# Antibody substitutions against a Rotaria ubiquitin-like protein

The target is a ubiquitin-like domain-containing protein from Rotaria.

Target sequence, possibly a single domain: MVIVNELIQLIIRTTNNKYADFSIEISASLTVYDLKQKITLNHPNKPNPQNQHLIYLGKLLIDKNILNEIFNKVK

Starting Fv, with heavy chain (HC) and light chain (LC) each numbered sequentially: VH: EVKLEESGGGLVQPGGSMKLSCVASGITISNLIMSWVRQSPEKGLEWVAEIMLKAQNYATHYAASVKGRFTISRDDSKSSVYLQMNNLRPEDTGIYYCTTEDTKINAMDYWGQGTSLTVSS VL: DIVLTQSPASLAVSLGQRATISCRASESLSYDSYGYLNWFQQRPGQPPKLLIYATSNLASGVPARFSGSGSGTDFSLNIHPMEEDDTAMYFCQQAVRYPDTFGGGTKLEIK

The two are predicted to dock like this:
């Protein structure tokens, strides 16, 4: 698996449905904090990373977590 | 046995500079987040800086109080982490700990014994 | 920044009894049932030592008389039964969002 060069596509969805889903492409070797920064750039409201609470599979994502370890896990 | 050993602390005047070193043994640090945490009677425990792994291009993060003055670095081939501290202030006085963090548990699981820094005229 | 407020600042507990230390976060550290708060012990003259990670998981080598619980903004560390070696400072810590922050500490001693 070539993780360093792998890009992943993520669908970003708000829980209250006020905003349309949008897609982000990001390197799987980056962190949740990096993802939050990219969300800031692409979201109409430009939310600061410290105000973003990302949920995946019922778990709160932690700024330091590596995206590969979150999204490439089996189960 | 895992051991983190800090060195380089001492007495320095305000505006001065100091470089701290941390050498790890009994553990491979190349897969770990490395951090500096300081402790003082006035402020308690305070996270100072961290440096990510090679795969994250050694990305760094700093506490607001030290950003622009402190630089964290690592040399995985020497099992070492460093903290360059410039333009030191009395508020930087404290014991500086080197710590490890496994990205899977999100907690600082190994700590060194600490090295003391005093910034005083 | 996430502020962690510990209470009490100091606590004296008789041998064999239960010690409970609280930590309140200025914003939620959990979603649903998954909380992300760590606890550290610091004996006099020693560095902090990890006791509990992710609210309730014991770190390697930590005795079962230590336990953690909580969710949202309210978390607790329990020690039962209290032993002499447990005299120390105890700190909560979060690393969910930058910057990492610590509680102010609770001094625990034998009554």
């Amino acid at each position: 698996m070539v993780i360093v060069n792998e890009l992943i596509q993520l669908i970003i969805r708000t829980t209250n449905n006020k905003y349309a889903d949008f897609s982000i492409e990001i390197s799987a070797s980056l962190t949740v904090y990096d993802l939050k920064q990219k969300i800031t750039l692409n979201h109409p409201n430009k939310p600061n990373p410290q105000n973003q609470h990302l949920i995946y599979l019922g778990k709160l994502l932690i700024d330091k977590n590596i995206l590969n370890e979150i999204f490439n896990k089996v189960k | 046995e895992v051991k983190l050993e800090e060195s380089g602390g001492g007495l320095v005047q305000p505006g001065g500079s100091m470089k701290l070193s941390c050498v790890a043994s009994g553990i491979t640090i190349s897969n770990l987040i490395m951090s500096w945490v300081r402790q003082s009677p006035e402020k308690g425990l305070e996270w100072v800086a961290e440096i990510m792994l090679k795969a994250q291009n050694y990305a760094t993060h700093y506490a607001a109080s030290v950003k622009g003055r402190f630089t964290i670095s690592r040399d995985d081939s020497k099992s070492s982490v460093y903290l360059q501290m410039n333009n030191l202030r009395p508020e930087d006085t404290g014991i500086y700990y080197c710590t490890t963090e496994d990205t899977k548990i999100n907690a600082m699981d190994y700590w060194g014994q600490g090295t003391s820094l005093t910034v005083s005229s | 920044d996430i502020v962690l407020t510990q209470s009490p600042a100091s606590l004296a507990v008789s041998l064999g009894q239960r010690a409970t230390i609280s930590c309140r976060a200025s914003e939620s550290l959990s979603y649903d049932s998954y909380g992300y708060l760590n606890w550290f012990q610091q004996r006099p003259g020693q560095p902090p030592k990890l006791l509990i990670y992710a609210t309730s998981n014991l770190a390697s080598g930590v005795p079962a008389r230590f336990s953690g619980s909580g969710s949202g903004t309210d978390f607790s560390l329990n020690i039962h039964p209290m032993e002499e070696d447990d005299t120390a400072m105890y700190f909560c810590q979060q690393a969910v969002r930058y910057p990492d922050t610590f509680g102010g500490g609770t001094k625990l001693e034998i009554k």

All structures and effects here are computed, and none comes from measurement.

## Both chains at the interface

Mutant 1 combines HC Ile33Val, HC Thr103Ile, LC Glu27Gln and LC Tyr98Phe, and ranks far below the starting design. The model cannot place it reliably, so its contacts are unknown. Originally, HC Ile33 rests against target Lys64, HC Thr103 hydrogen-bonds to target Glu69, and LC Tyr98 lies against target Tyr33, Asp63 and Lys64. No single substitution can be blamed.

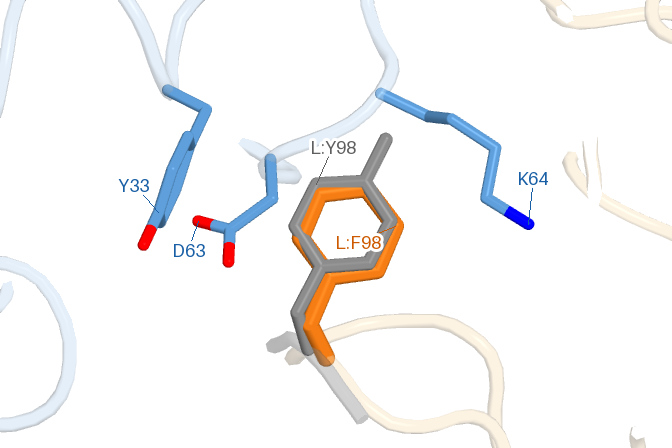
LC Tyr98Phe near target Tyr33, Asp63 and Lys64, with the old side chain gray, the new one orange and target residues blue. Throughout, dashed lines are the polar contacts of just the one model drawn; some don't hold up in repeat predictions, and the text doesn't count them.

Mutant 2, with HC Gln56Asp and LC Tyr31Ser, is predicted to impair binding severely and also yields no dependable structure. Both substitutions shorten contacting side chains. HC Gln56 normally hydrogen-bonds to the backbone of target Ser29, while the LC Tyr31 ring covers target Ile55, Gly58 and Leu60.

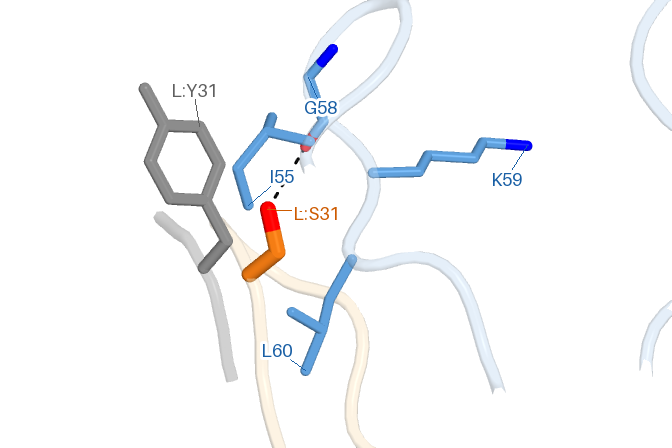
LC Tyr31Ser with target Ile55, Gly58, Lys59 and Leu60.

Mutant 3 carries HC Glu101Met, LC Leu29Lys, LC Tyr31Trp and LC Tyr36Glu, and ranks about level with the start. HC Met101 still touches target Lys64 but cannot form a salt bridge, and both replaced LC tyrosines give up most of their contacts. New hydrogen bonds from LC Arg97 to target Gln50 and His53 may compensate. The starting design is kept.

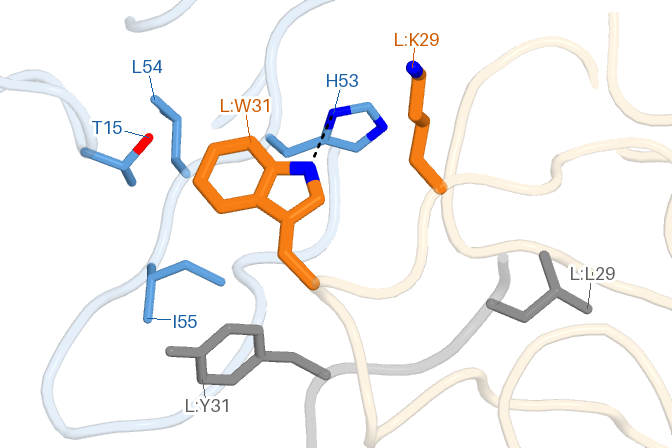
LC Tyr31Trp and LC Leu29Lys with target Thr15, His53, Leu54 and Ile55, the old binder laid onto the new pose.

HC Ala55Met and LC Glu27Thr, in mutant 4, leave predicted binding essentially unchanged and are not kept. Both positions are peripheral: the longer methionine only grazes target Ile3, Val4 and Ser29, and the threonine, like the glutamate, skims target His53.

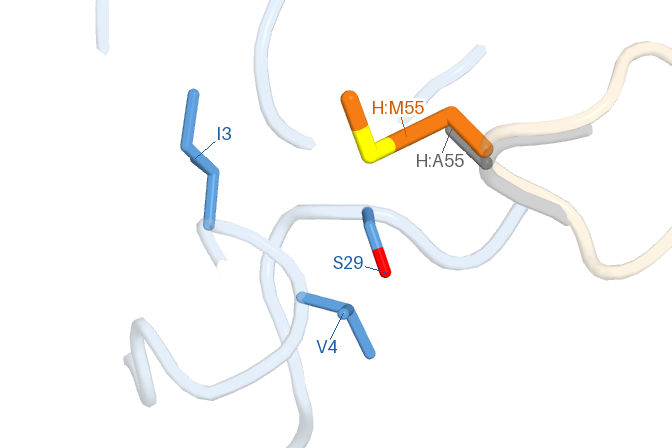
HC Ala55Met beside target Ile3, Val4 and Ser29.

## The light-chain loops and target Gln50 to Asp63

Mutant 5 introduces LC Asp32Glu, LC Ala95Pro and LC Arg97Lys, and comes out ahead in the prediction, becoming the best design so far. LC Arg97 lay against target His53 and Asp63; the lysine hydrogen-bonds to His53 and the target's Gln50 backbone. Arginine makes these bonds in mutants 3 and 4 without benefit, so they may not explain the gain. LC Val96 also gains contact with target Leu60, perhaps because the proline stiffens the loop. LC Glu32 makes no lasting contact.

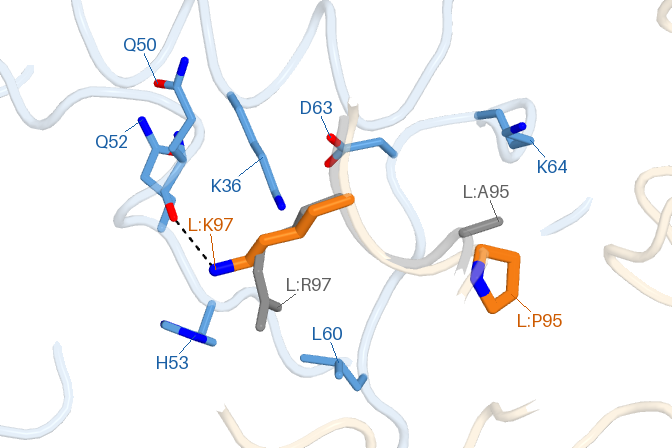
LC Arg97Lys and LC Ala95Pro with target residues including Gln50, His53, Leu60 and Asp63.

Mutant 6 adds HC Asp109Glu and LC Tyr34Asp, which are predicted to improve binding and are carried forward. LC position 34 trades a ring resting on target Lys59 for a hydrogen bond to the target's Leu60 backbone. An acid may also suit the nearby lysine. HC position 109 stays off the target, although an indirect contribution remains possible.

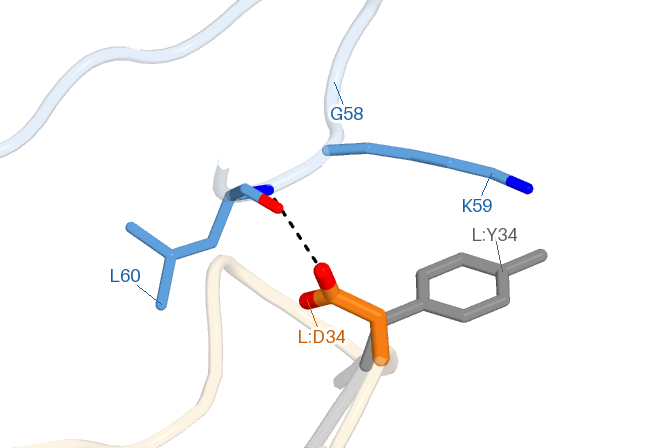
LC Tyr34Asp beside target Gly58, Lys59 and Leu60.

With HC Thr103Ile, LC Asp34Phe, LC Tyr36Lys and LC Pro95Ala, mutant 7 is much less likely to bind, by the model. The hydrogen bonds from HC Thr103 to target Glu69 and from LC Asp34 to target Leu60 both vanish, as the replacement side chains are nonpolar. LC Lys36 touches target Ile62 but loses the tyrosine's contact with Leu60.

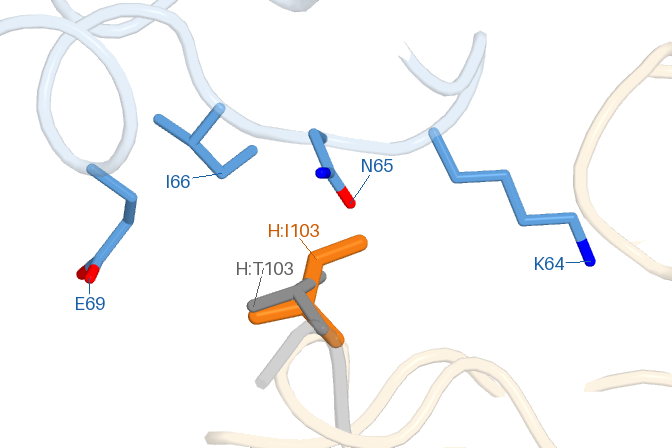
HC Thr103Ile with target Lys64, Asn65, Ile66 and Glu69.

Mutant 8 (LC Leu29Asp, LC Tyr36Gln and LC Pro99Leu) ranks far lower than mutant 6. LC position 36 again keeps target Ile62 and loses Leu60. Elsewhere, HC His61 leaves target Tyr33 and LC Lys97 loses its bond to target His53, possibly because removing the proline reshapes CDR-L3.

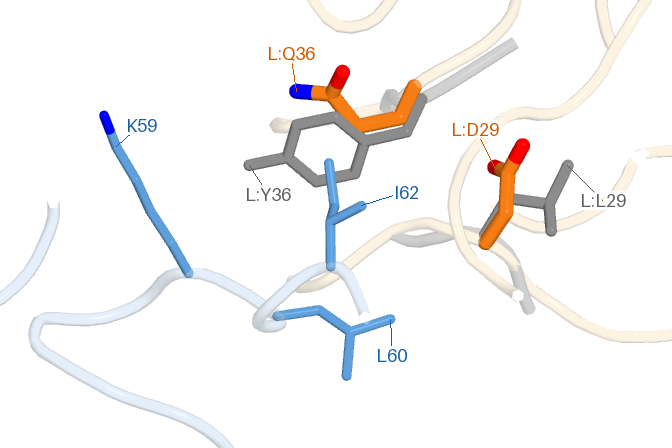
LC Tyr36Gln and LC Leu29Asp near target Lys59, Leu60 and Ile62.

LC Glu27Gln and LC Tyr36Lys, in mutant 9, are expected to hurt greatly. LC position 27 loses only a faint contact, but LC Lys36 again misses target Leu60, and LC Tyr31 slides from target Ile55 and Gly58 to Leu61 and Ile62. A broad ring probably suits this hydrophobic patch best, although mutant 3 tolerates glutamate at LC position 36 among other changes.

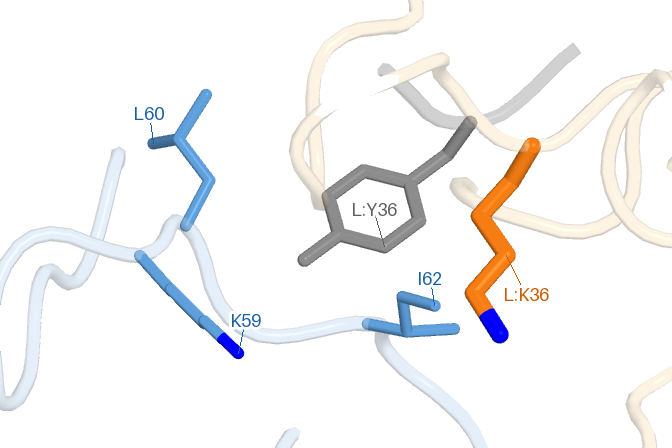
LC Tyr36Lys with target Lys59, Leu60 and Ile62.

## Around target Lys64 and Glu69

Mutant 10 combines HC Asn31Ser, HC Ile33Leu, HC Glu101Thr and LC Ser33Asp. It ranks higher and replaces mutant 6 as the best design so far. HC Leu33 preserves the contact with target Lys64, while HC Thr101 gives up a salt bridge to it; HC Glu50 and LC Asp100 still pair with that charge. LC Asp33 comes within reach of target Gly58 and Lys59, where its charge may help, and HC Ser31 makes no stable contact. The contacts do not clearly explain the gain.

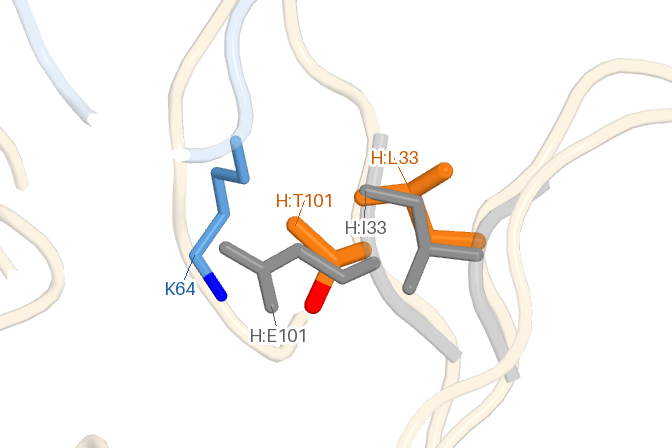
HC Ile33Leu and HC Glu101Thr around target Lys64.

Mutant 11, with HC Thr103Ile and LC Pro99Ile, falls far behind in the prediction. HC Ile103 meets target Ile66 and bonds to Asn65 through its backbone, but loses Glu69. As in mutant 8, the HC His61 contact with target Tyr33 and the LC Lys97 bond to target His53 disappear, suggesting a structural role for LC Pro99.

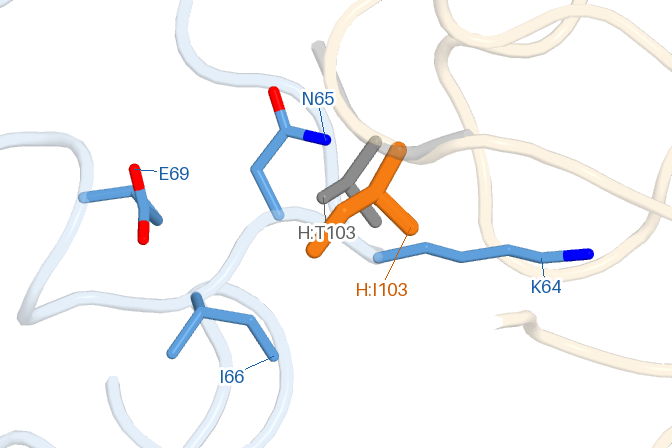
HC Thr103Ile beside target Lys64, Asn65, Ile66 and Glu69.

Mutant 12 carries HC Glu50Trp, HC Thr103Leu, LC Tyr31Gly and LC Tyr98Arg, and ranks about the same as mutant 10, which is retained. HC Trp50 and HC Leu103 exchange polar bonds to target Lys64 and Glu69 for nonpolar contact with Lys64 and, for the leucine, Ile66. LC Arg98 hydrogen-bonds to target Tyr33 and keeps the backbone bonds to Gln50 and Asp63. With the LC Tyr31 ring gone, LC Glu32 bonds backbone to backbone with target Gly58. Gains and losses appear to cancel.

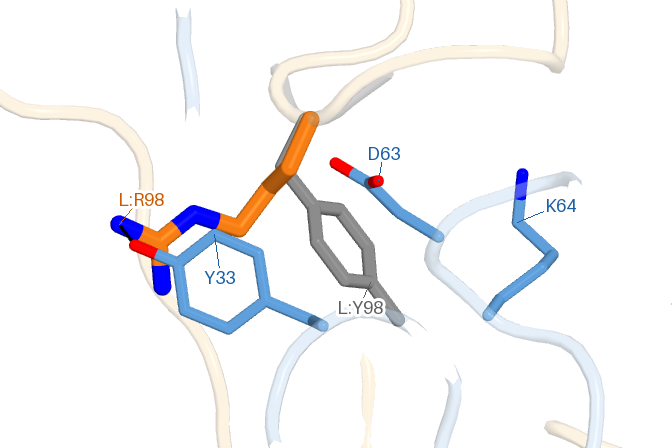
LC Tyr98Arg with target Tyr33, Asp63 and Lys64.

HC Thr103Ser and LC Pro95Leu are predicted to impair binding in mutant 13. The serine keeps the hydrogen bond to target Glu69 and adds a backbone bond to Asn65, while the leucine presses against target Lys64. These contacts do not account for the decline; losing the proline's rigidity might.

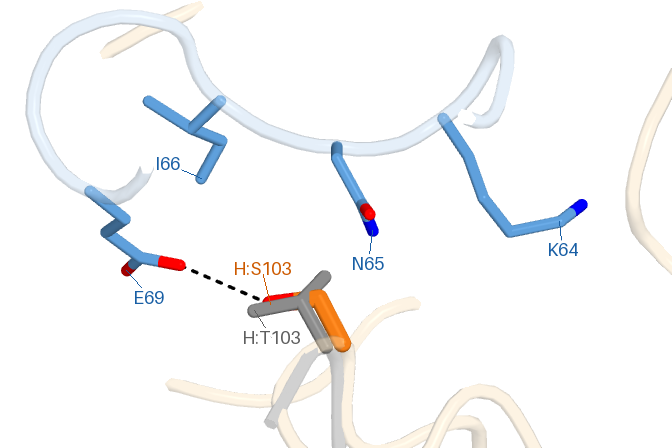
HC Thr103Ser near target Lys64, Asn65, Ile66 and Glu69.

## The target's central loop and its flanks

Mutant 14 brings together HC Leu33Lys, HC Gln56Leu, LC Tyr31Ser and LC Tyr98Phe, and ranks far lower, with no reliable placement on the target. A lysine replacing the leucine next to target Lys64 could repel it, and HC Leu56 lacks the amide for bonding to target Ser29. Both LC substitutions also occur in earlier unplaceable mutants, but neither is tested alone.

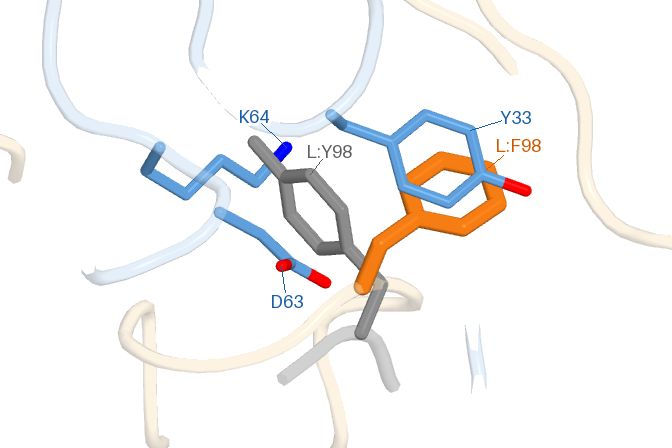
LC Tyr98Phe beside target Tyr33, Asp63 and Lys64.

For mutant 15, with HC Glu50Asp, LC Leu29Ser and LC Asp100Ser, the model expects much weaker binding. The salt bridges to target Lys64 are lost: HC Asp50 is apparently too short, and LC Ser100 is uncharged. A new salt bridge between HC Lys104 and target Glu69 does not make up the difference.

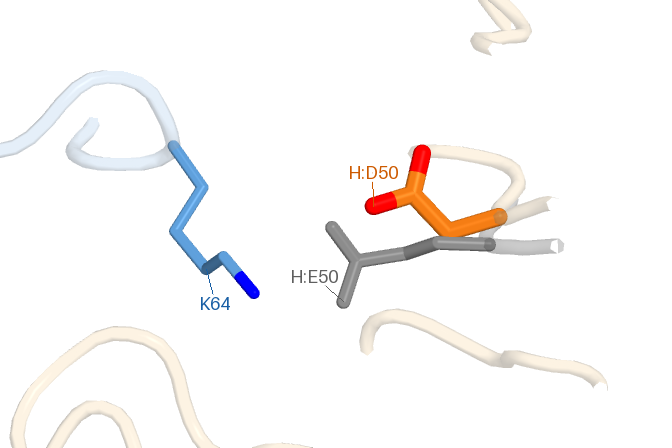
HC Glu50Asp with target Lys64.

Mutant 16, carrying HC Leu33Gln and LC Tyr31Leu, comes out behind in the prediction. The glutamine stays against target Lys64 and adds a hydrogen bond to its backbone, while the leucine keeps the contacts with target Ile55 and Gly58. With no contact lost, the cause is unclear, though burying a polar amide may carry a cost.

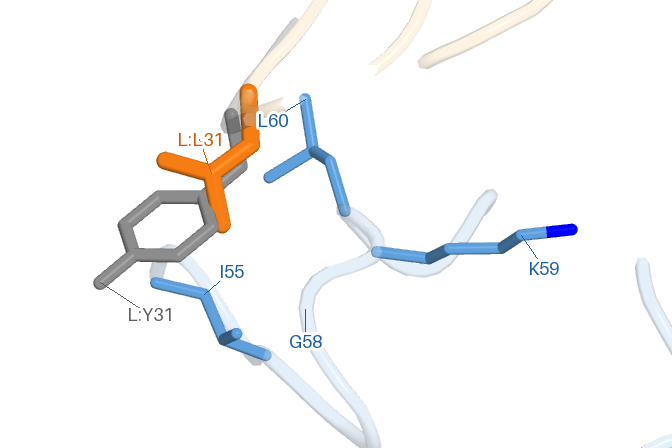
LC Tyr31Leu with target Ile55, Gly58, Lys59 and Leu60.

In mutant 17, HC Thr101Ile and HC Asn106Asp make little predicted difference and are not adopted. The isoleucine fits more closely against target Lys64. The aspartate, similar in shape to asparagine, preserves both the contact with target Ile62 and the hydrogen bond to Asn65.

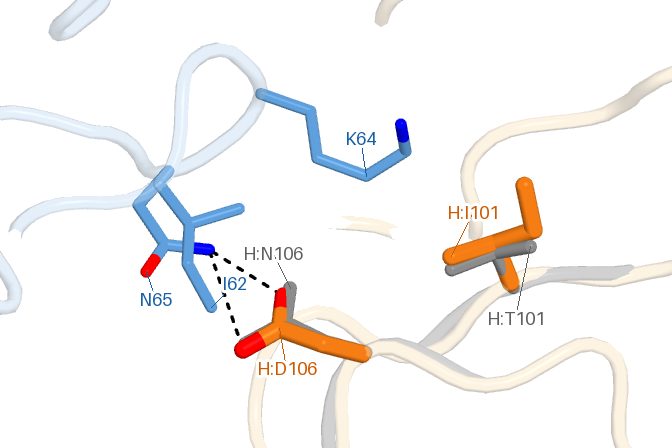
HC Asn106Asp and HC Thr101Ile with target Ile62, Lys64 and Asn65.

Mutant 18 pairs HC Asn57Asp with LC Asp100Phe and is far less likely to bind, by the model. HC position 57 stays clear of the target. The phenylalanine touches target Lys64 but cannot balance its charge, and the HC Glu50 salt bridge disappears too, probably leaving the lysine enclosed without an acidic partner.

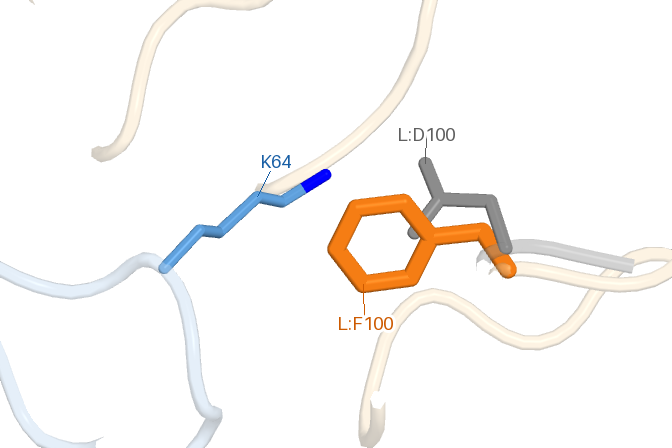
LC Asp100Phe against target Lys64.

## The whole interface

Mutant 10 is the best design overall, ranking far above the start with a moderately confident predicted interface. It carries HC Asn31Ser, Ile33Leu, Glu101Thr and Asp109Glu, together with LC Asp32Glu, Ser33Asp, Tyr34Asp, Ala95Pro and Arg97Lys.

Final sequence: VH: EVKLEESGGGLVQPGGSMKLSCVASGITISSLLMSWVRQSPEKGLEWVAEIMLKAQNYATHYAASVKGRFTISRDDSKSSVYLQMNNLRPEDTGIYYCTTTDTKINAMEYWGQGTSLTVSS VL: DIVLTQSPASLAVSLGQRATISCRASESLSYEDDGYLNWFQQRPGQPPKLLIYATSNLASGVPARFSGSGSGTDFSLNIHPMEEDDTAMYFCQQPVKYPDTFGGGTKLEIK

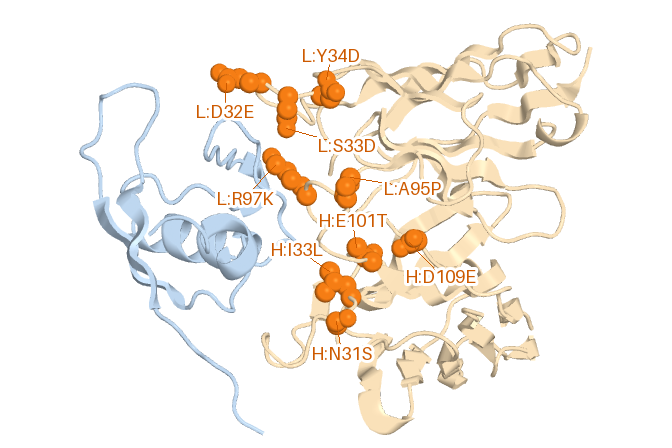
The final complex, with the target pale blue, the binder pale orange and side chains that differ from the start as orange spheres.

The predictions favor surrounding target Lys64 with acids at LC Asp100 and HC Glu50, and with nonpolar contact from HC Leu33 and LC Tyr98. The aspartate looks the more important acid, since tryptophan at HC position 50 is tolerated in one combination. HC position 101 needs no charge.

On the light-chain side, they favor tyrosine at LC position 36 over target Leu60 and Ile62, lysine at 97 toward target Gln50 and His53, and backbone bonds from 96 and 98 to target Asp63. LC Tyr31 covers target Ile55 and Gly58, though some combinations do without it, and aspartates at LC 33 and 34 accompany gains near target Lys59. On the heavy-chain side, polar residues are favored: HC Gln56 for target Ser29, HC Asn106 or aspartate for target Asn65, and, less strictly, HC Thr103 for target Glu69. Framework HC His61 supports target Tyr33.

Because every mutant combines substitutions, these preferences are inferences. The predictions argue against stripping the acids from around target Lys64, placing lysine or glutamine at LC position 36, putting isoleucine at HC position 103, and replacing the prolines at LC positions 95 and 99.